The antibody covers a mixed surface on a DUF2087 domain-containing protein from Bacillota: a helical patch rich in tyrosines and charged side chains, together with several strand and loop segments.

Target sequence: MKNKNLDAFYQKMPFHIHQIPRKQEPRYMILTLAAAQLPDQELSEQELNAILKPMYEDFVELRRYLVDYGLLTRSRDGSCYHVVCPDLN

Starting antibody Fv: VH: QVQLVQSGAEVKKPGASVKVSCKASGYTFTDHNINWMRQAPGQGLEWMGWIVPDSGLTTYADKFQGRVTFTLDTSISTAYMELSRLRSDDTAVYYCARILNYPRSRYIDKWGQGTLVTVSS VL: DVVMTQSPLSLPVTLGQPASISCRSSQSLLLIKGIYLLHWYLQKPGQSPQLLIYLASNRAWGVPDRFSGSGSGTDFTLKISRVEAEDVGVYYCMQNLGLTHTFGQGTKLEIK

This is the structural model for those sequences.
């Protein structure tokens, strides 16, 4: 990881994002950390939103980024989601 | 049948720009991201970045940041790559490719036929 | 960026003999339990690359079972049990775990 200043964007315990970075590399790093918080199981949108809400104020934006960056898959009808994220631990 | 059909070969002078098109068919265009790669003559593959057709979000490799732009026309299921301030070492075959995102997986499954861009003085 | 290193870069093989190509990454490609974002592509002469193996070990649709992929962490191998004339081309490993997607240098397989 080349960006050692990620601490300004989030806190580790409890996991919370203060700001999604504007630059693509730190943004992806923060999104990867968020995806690592998700259980490795199929989730409804309601279940997913409940997990994301404590992570970031605009959890809809967070969800969209996770899908867009390929860290989260969404079924075509939007009925279920599943994480793609690397196993960080 | 999934196809990615690219625009024809181009010859450009240094300093010019080139815009390559990539028309997708056989699937719902907004379901999967489009990667762009290039391959200089006799050389290996080099990733340039990707675009999310659903949102328009772009990610560019650092080497191309500031010179490359990815765009879309979703009404015709087409992605575009524009590379500016061309140099002779930009001579390459340029590829678009579909990237699939599934639970626990993502990978490129289909490539366009390639577009030769030649930059010469 | 994750650096992908292939060996050998040139691989002359006698028809009917096995072939093996190594790919090493500068960092682990583990996505989750046993799943690695490491893929293999073949570019036959004059063609676009085509998918051979995805997620280190899964053959793409239509790929003969003489092709197999293995490995974990940072070390991956593509094997061809018996090389046929149609296998000639350049083989690339590729990772897309990181933000930047990277390819190995390529291994040119030729019939000697």
């Amino acid at each position: 990881m080349k960006n050692k200043n990620l601490d300004a964007f989030y806190q580790k315990m409890p996991f919370h994002i203060h700001q999604i970075p504007r630059k693509q590399e730190p943004r992806y790093m923060i999104l990867t950390l968020a995806a690592a918080q998700l259980p490795d199981q199929e989730l409804s949108e309601q279940e997913l939103n409940a997990i994301l809400k404590p992570m970031y104020e605009d959890f809809v934006e967070l969800r969209r980024y996770l899908v867009d960056y390929g860290l989260l898959t969404r079924s075509r009808d939007g009925s279920c989601y599943h994480v793609v994220c690397p196993d960080l631990n | 049948q999934v196809q990615l059909v690219q625009s024809g070969a181009e010859v450009k002078k240094p300093g010019a720009s080139v815009k390559v098109s990539c028309k997708a068919s056989g699937y719902t265009f907004t379901d999967h991201n489009i990667n762009w790669m290039r391959q200089a003559p006799g050389q290996g593959l080099e990733w340039m970045g990707w675009i999310v057709p659903d949102s328009g979000l772009t990610t560019y490799a650092d080497k191309f940041q500031g010179r490359v732009t990815f765009t879309l026309d979703t009404s015709i299921s087409t992605a575009y790559m524009e590379l500016s301030r061309l140099r002779s070492d930009d001579t390459a075959v340029y590829y678009c490719a579909r990237i699939l995102n599934y639970p626990r997986s993502r990978y490129i499954d289909k490539w366009g036929q390639g577009t030769l861009v030649t930059v010469s003085s | 960026d994750v650096v992908m290193t292939q060996s050998p870069l040139s691989l002359p093989v006698t028809l009917g003999q096995p072939a093996s190509i190594s790919c090493r990454s500068s960092q682990s490609l583990l996505l989750i339990k046993g799943i690695y974002l490491l893929h293999w592509y073949l570019q036959k002469p004059g063609q676009s690359p085509q998918l051979l193996i995805y997620l280190a070990s899964n053959r793409a649709w239509g790929v003969p079972d003489r092709f197999s992929g293995s490995g974990s962490g940072t070390d991956f191998t593509l094997k061809i049990s018996r090389v046929e004339a149609e296998d000639v081309g350049v083989y690339y490993c590729m990772q897309n775990l990181g933000l930047t997607h990277t390819f190995g240098q390529g291994t040119k397989l030729e019939i000697k």

Numbering is sequential along each chain, not by an antibody scheme, and residues without a heavy-chain or light-chain label belong to the target. All structures and outcomes are computed, and none is confirmed by experiment.

At the outset, heavy-chain CDR-H2 lies against Y65, D68 and Y69, while CDR-H3 reaches T73, H82 and D40. Light-chain CDR-L1 covers V84 to P86, and CDR-L3 meets Q24, E25 and Y28. Each variant is built on, and compared with, the template, meaning the best design so far.

Given N to L at heavy-chain position 101 and L to F at light-chain position 31, the variant is expected to roughly equal the template in binding. The new leucine settles against G70, while the phenylalanine keeps V84, C85 and a backbone hydrogen bond to D87 but gives up P86. Small gains and losses may cancel. Neither swap is kept.

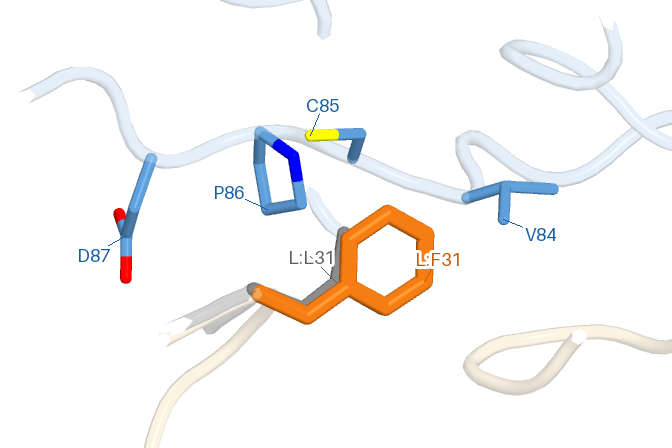
L to F at light-chain position 31 near V84, C85 and P86, with the old side chain gray, the new one orange and target residues blue. These views use one predicted model apiece and draw its polar contacts as dashes; the discussion ignores those that don't recur across predictions.

The next variant swaps L to F at heavy-chain position 100, P to W at heavy-chain position 103, and I to R at light-chain position 32. All told, it is predicted to bind more strongly. The tryptophan lies against H82 and hydrogen-bonds to T73 through its backbone, which may benefit from losing proline's constraints. The phenylalanine finds no lasting partner, and the arginine only grazes D40, where isoleucine packed. Credit cannot be assigned, and all three swaps enter the template.

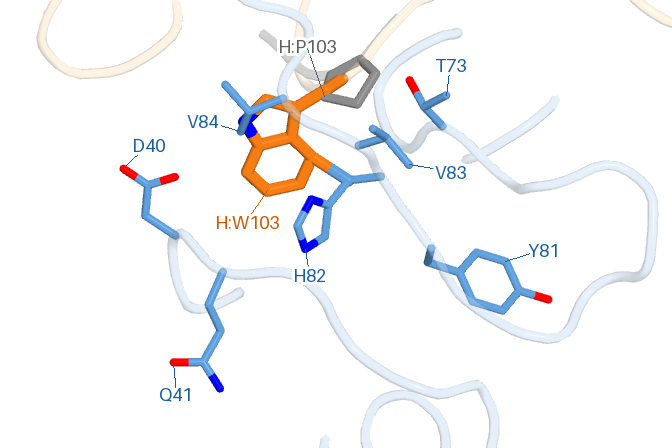
P to W at heavy-chain position 103, with T73, Y81 and H82.

With S to V at heavy-chain position 55 and G to V at light-chain position 98, the modelled complex seems far more loosely bound. The serine hydrogen-bonds to D68, and the glycine sits lightly against Y28. Valine lacks a hydroxyl and needs more room, so either swap could hurt, but the variant cannot be placed reliably enough to tell. The template stands.

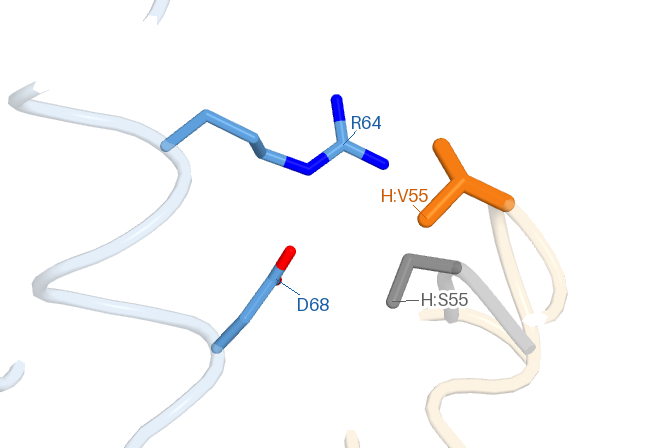
S to V at heavy-chain position 55, with R64 and D68.

Introducing L to F at light-chain position 37 and T to N at light-chain position 100 increases predicted affinity. The aromatic ring reaches V84, which leucine does not steadily touch, while neither threonine nor asparagine engages the target. Added hydrophobic contact is a plausible cause, though it is not tested alone. Both swaps are carried forward.

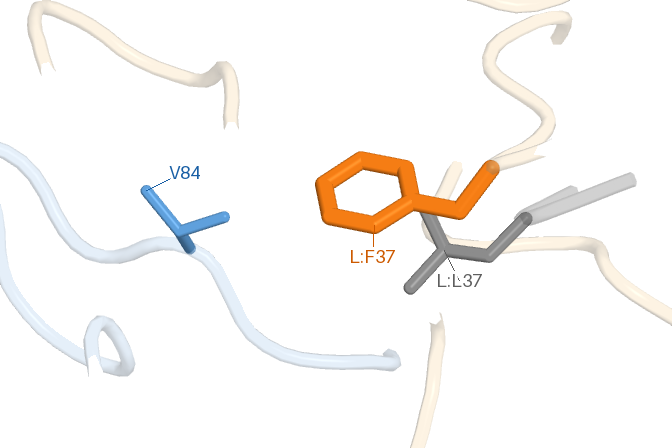
L to F at light-chain position 37, with V84.

Given three heavy-chain swaps, W to V at position 50, Y to H at position 102 and W to T at position 103, the variant is expected to fall short of the template in binding. Valine loses the packing on D68 and Y69, and threonine loses that on E42, S75 and H82. Histidine, like tyrosine, only brushes T73. Removing two broad rings probably costs more than renewed bonds to R76 return. The swaps are dropped.

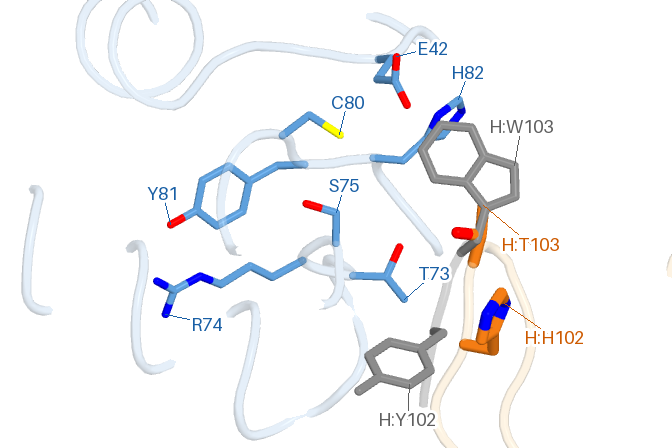
W to T at heavy-chain position 103 and Y to H at heavy-chain position 102, with E42, T73, S75 and H82.

The variant with R to Y at heavy-chain position 106 and F to L at light-chain position 37 is predicted to bind more weakly overall. Tyrosine rests on Y69 and G70 but lacks arginine's hydrogen bond to the G70 backbone, and leucine scarcely reaches V84. Heavy-chain R104 also trades its salt bridge with D40 for contacts at C85 and L88. Either swap could be responsible, and neither is retained.

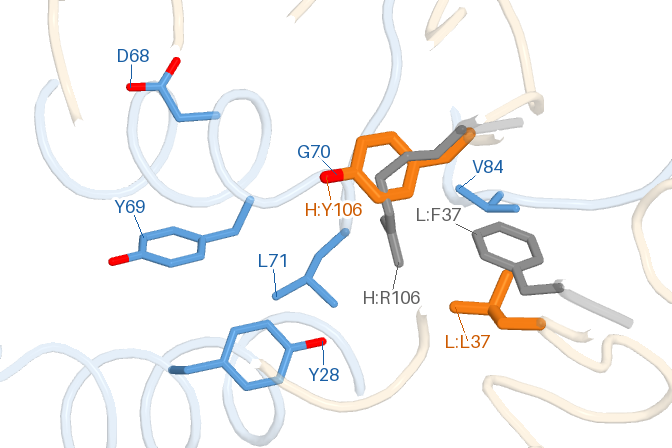
R to Y at heavy-chain position 106 and F to L at light-chain position 37, with Y69, G70 and V84.

With Y to G at heavy-chain position 102, the modelled complex seems more tightly bound. The tyrosine only skims T73 and R74, so little contact goes with it. Although some hydrogen bonds disappear, heavy-chain W103 gains packing on T73 and Y81, and light-chain R32 forms a salt bridge with D40. Glycine's size and flexibility may let the neighbouring tryptophan seat better. This variant becomes the template.

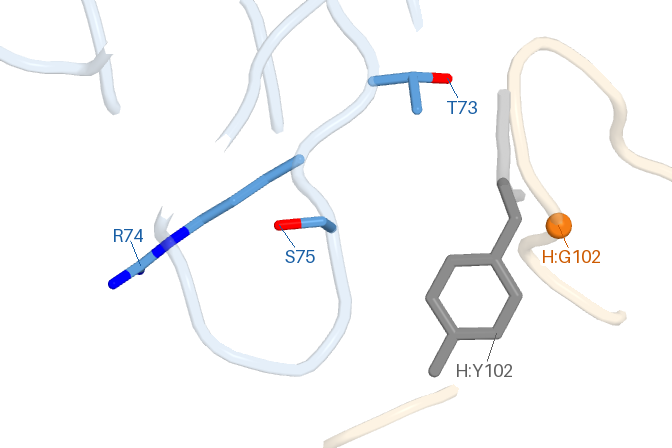
Y to G at heavy-chain position 102, with T73, R74 and S75.

Introducing R to G at heavy-chain position 104, F to I at light-chain position 37 and L to F at light-chain position 99 sharply decreases predicted affinity. The arginine pairs with D40, hydrogen-bonds to T73, H82 and V83, and lies along V84, and glycine preserves almost none of this. Isoleucine loses a faint touch on V84, while the new phenylalanine exchanges Y69 for Q24 and E25. The missing arginine is the likeliest cause, though it is not isolated. The template is unchanged.

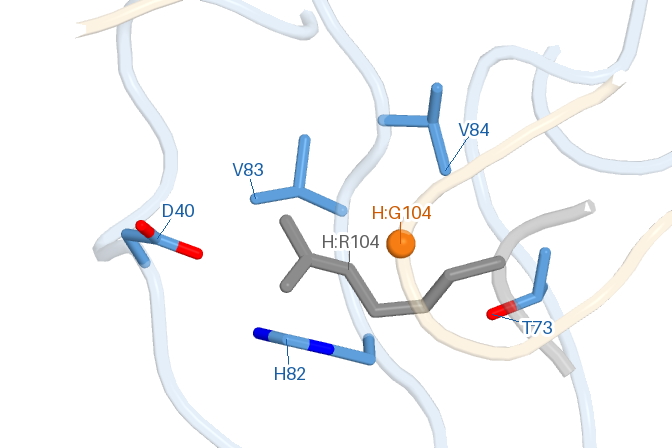
R to G at heavy-chain position 104, with D40, T73, H82, V83 and V84.

Given T to Q at heavy-chain position 59, L to F at light-chain position 31 and L to I at light-chain position 99, the variant is expected to bind far less well than the template. Glutamine gains a hydrogen bond to Q24, but the antibody shifts on the target. Phenylalanine leaves V84 and P86 for T32, and isoleucine loses Y69. The same phenylalanine is tolerated in the first variant, so the damage may depend on the other swaps or the altered template. All three are discarded.

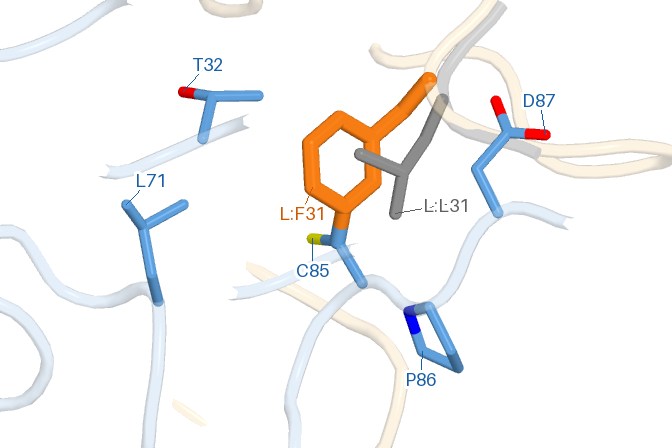
L to F at light-chain position 31, with the old binder overlaid on the new pose near T32, C85 and P86.

All told, the variant with L to G at light-chain position 31 and F to L at light-chain position 37 is computed to bind much more weakly. Glycine has no side chain to cover V84, C85 and P86, and the new leucine makes only glancing contact. Light-chain R32 also loses its salt bridge with D40. Uncovering this nonpolar patch probably contributes, and the template stays.

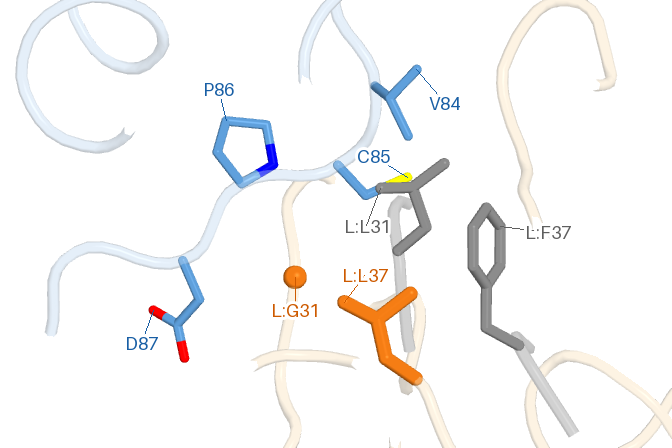
L to G at light-chain position 31 and F to L at light-chain position 37, with V84, C85 and P86.

With L to R at heavy-chain position 57, the predicted complex seems more loosely bound. Arginine maintains the contacts with Y65, D68 and Y69 and adds a salt bridge to D68, but it brings positive charge near R27. Repulsion and the cost of partly burying a charge may outweigh the new ion pair. Leucine remains.

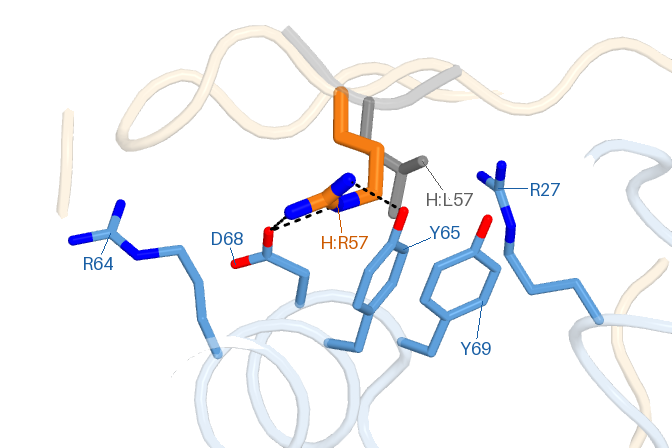
L to R at heavy-chain position 57, with R27, Y65, D68 and Y69.

Introducing D to R at heavy-chain position 54 and G to H at heavy-chain position 102 lowers computed affinity. The aspartate lies at the edge of R64, whereas arginine holds no consistent contact. Histidine touches T73 as lightly as glycine does, but heavy-chain W103 loses its packing on E42, T73 and S75. This again suggests that bulk next door hinders the tryptophan. Both swaps are set aside.

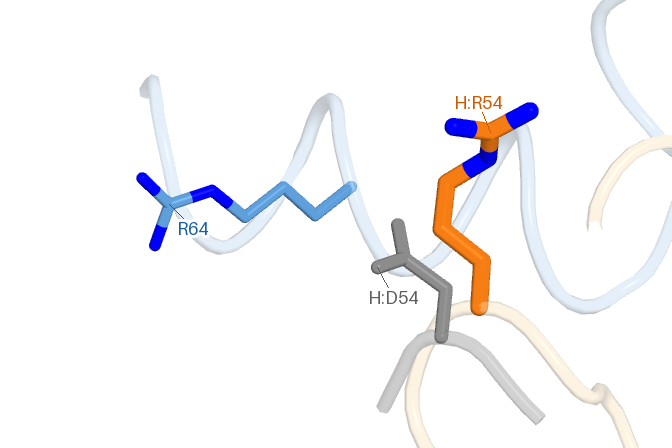
D to R at heavy-chain position 54, with R64.

Given R to E at heavy-chain position 106, the variant is expected to fall far short of the template in binding. The hydrogen bond to the G70 backbone vanishes. Glutamate cannot donate such a bond, and its negative charge may sit poorly beside backbone carbonyl oxygens. The template keeps its arginine.

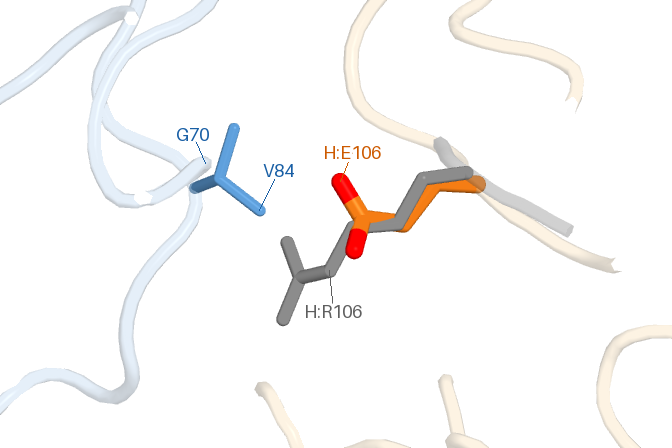
R to E at heavy-chain position 106, with G70 and V84.

The variant with R to Q at heavy-chain position 106 and L to M at light-chain position 31 is predicted, on balance, to bind more strongly. Glutamine also lacks the G70 bond, which suggests that glutamate's penalty stems mainly from its charge. Methionine holds V84 and C85 but releases P86. Elsewhere, heavy-chain D54 gains a salt bridge with R74 and light-chain F37 meets C85, while other contacts lapse. These exchanges do not clearly explain the gain. Both swaps join the template.

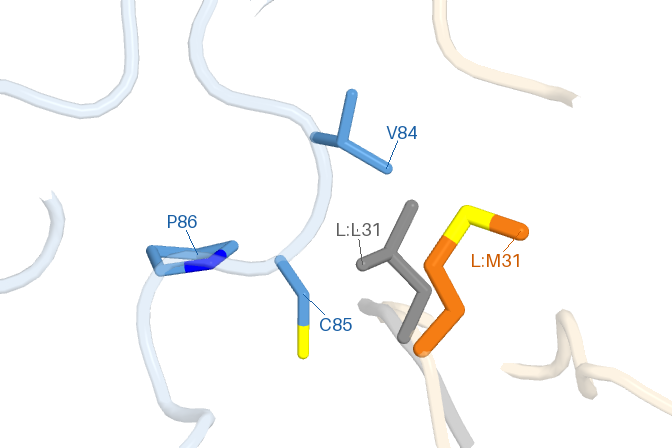
L to M at light-chain position 31, with V84, C85 and P86.

With W to P at heavy-chain position 103 and M to L at light-chain position 31, the modelled complex seems much more loosely bound. Tryptophan spreads across T73 to S75 and C80 to H82, whereas proline offers only a backbone hydrogen bond to T73. Heavy-chain R104 also loses its bonds to T73 and V83. Leucine touches the same residues as methionine, so the lost ring is the more probable cause. Neither swap is adopted.

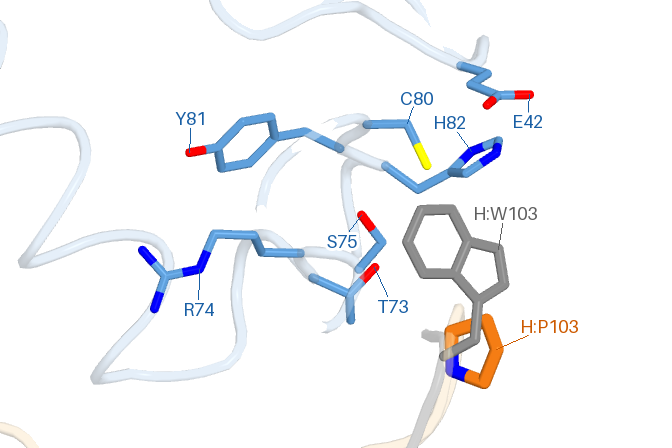
W to P at heavy-chain position 103, with T73, S75, Y81 and H82.

The best design overall carries heavy-chain F100, G102, W103 and Q106 with light-chain M31, R32, F37 and N100. Its interface is modelled with confidence, and it is predicted to bind far better than the starting antibody.

Final sequence: VH: QVQLVQSGAEVKKPGASVKVSCKASGYTFTDHNINWMRQAPGQGLEWMGWIVPDSGLTTYADKFQGRVTFTLDTSISTAYMELSRLRSDDTAVYYCARIFNGWRSQYIDKWGQGTLVTVSS VL: DVVMTQSPLSLPVTLGQPASISCRSSQSLLMRKGIYFLHWYLQKPGQSPQLLIYLASNRAWGVPDRFSGSGSGTDFTLKISRVEAEDVGVYYCMQNLGLNHTFGQGTKLEIK

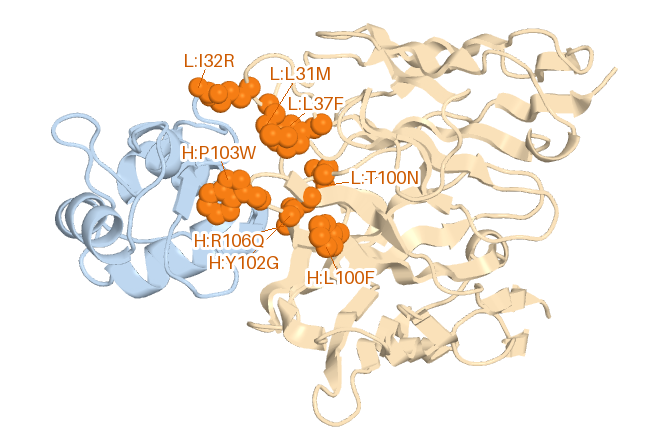
The whole final complex, with the target pale blue, the binder pale orange and side chains that differ from the start as orange spheres.

Against this target, the predictions favor a broad aromatic ring at heavy-chain position 103 over T73, Y81 and H82, flanked by glycine at heavy-chain position 102 and an arginine at heavy-chain position 104 that reaches D40. On the helical patch they favor hydrophobic heavy-chain W50 and L57 and light-chain L99, with the hydroxyl of heavy-chain S55 facing D68. V84 and C85 appear to want nonpolar cover, supplied here by light-chain M31 and F37, and heavy-chain position 106 accepts glutamine or arginine. Many of these preferences are inferred from combined swaps, as is the caution against shrinking the large contact residues. The clearest things to avoid, each tested alone, are tyrosine at heavy-chain position 102, a negative glutamate at heavy-chain position 106, and a positive arginine at heavy-chain position 57 near R27.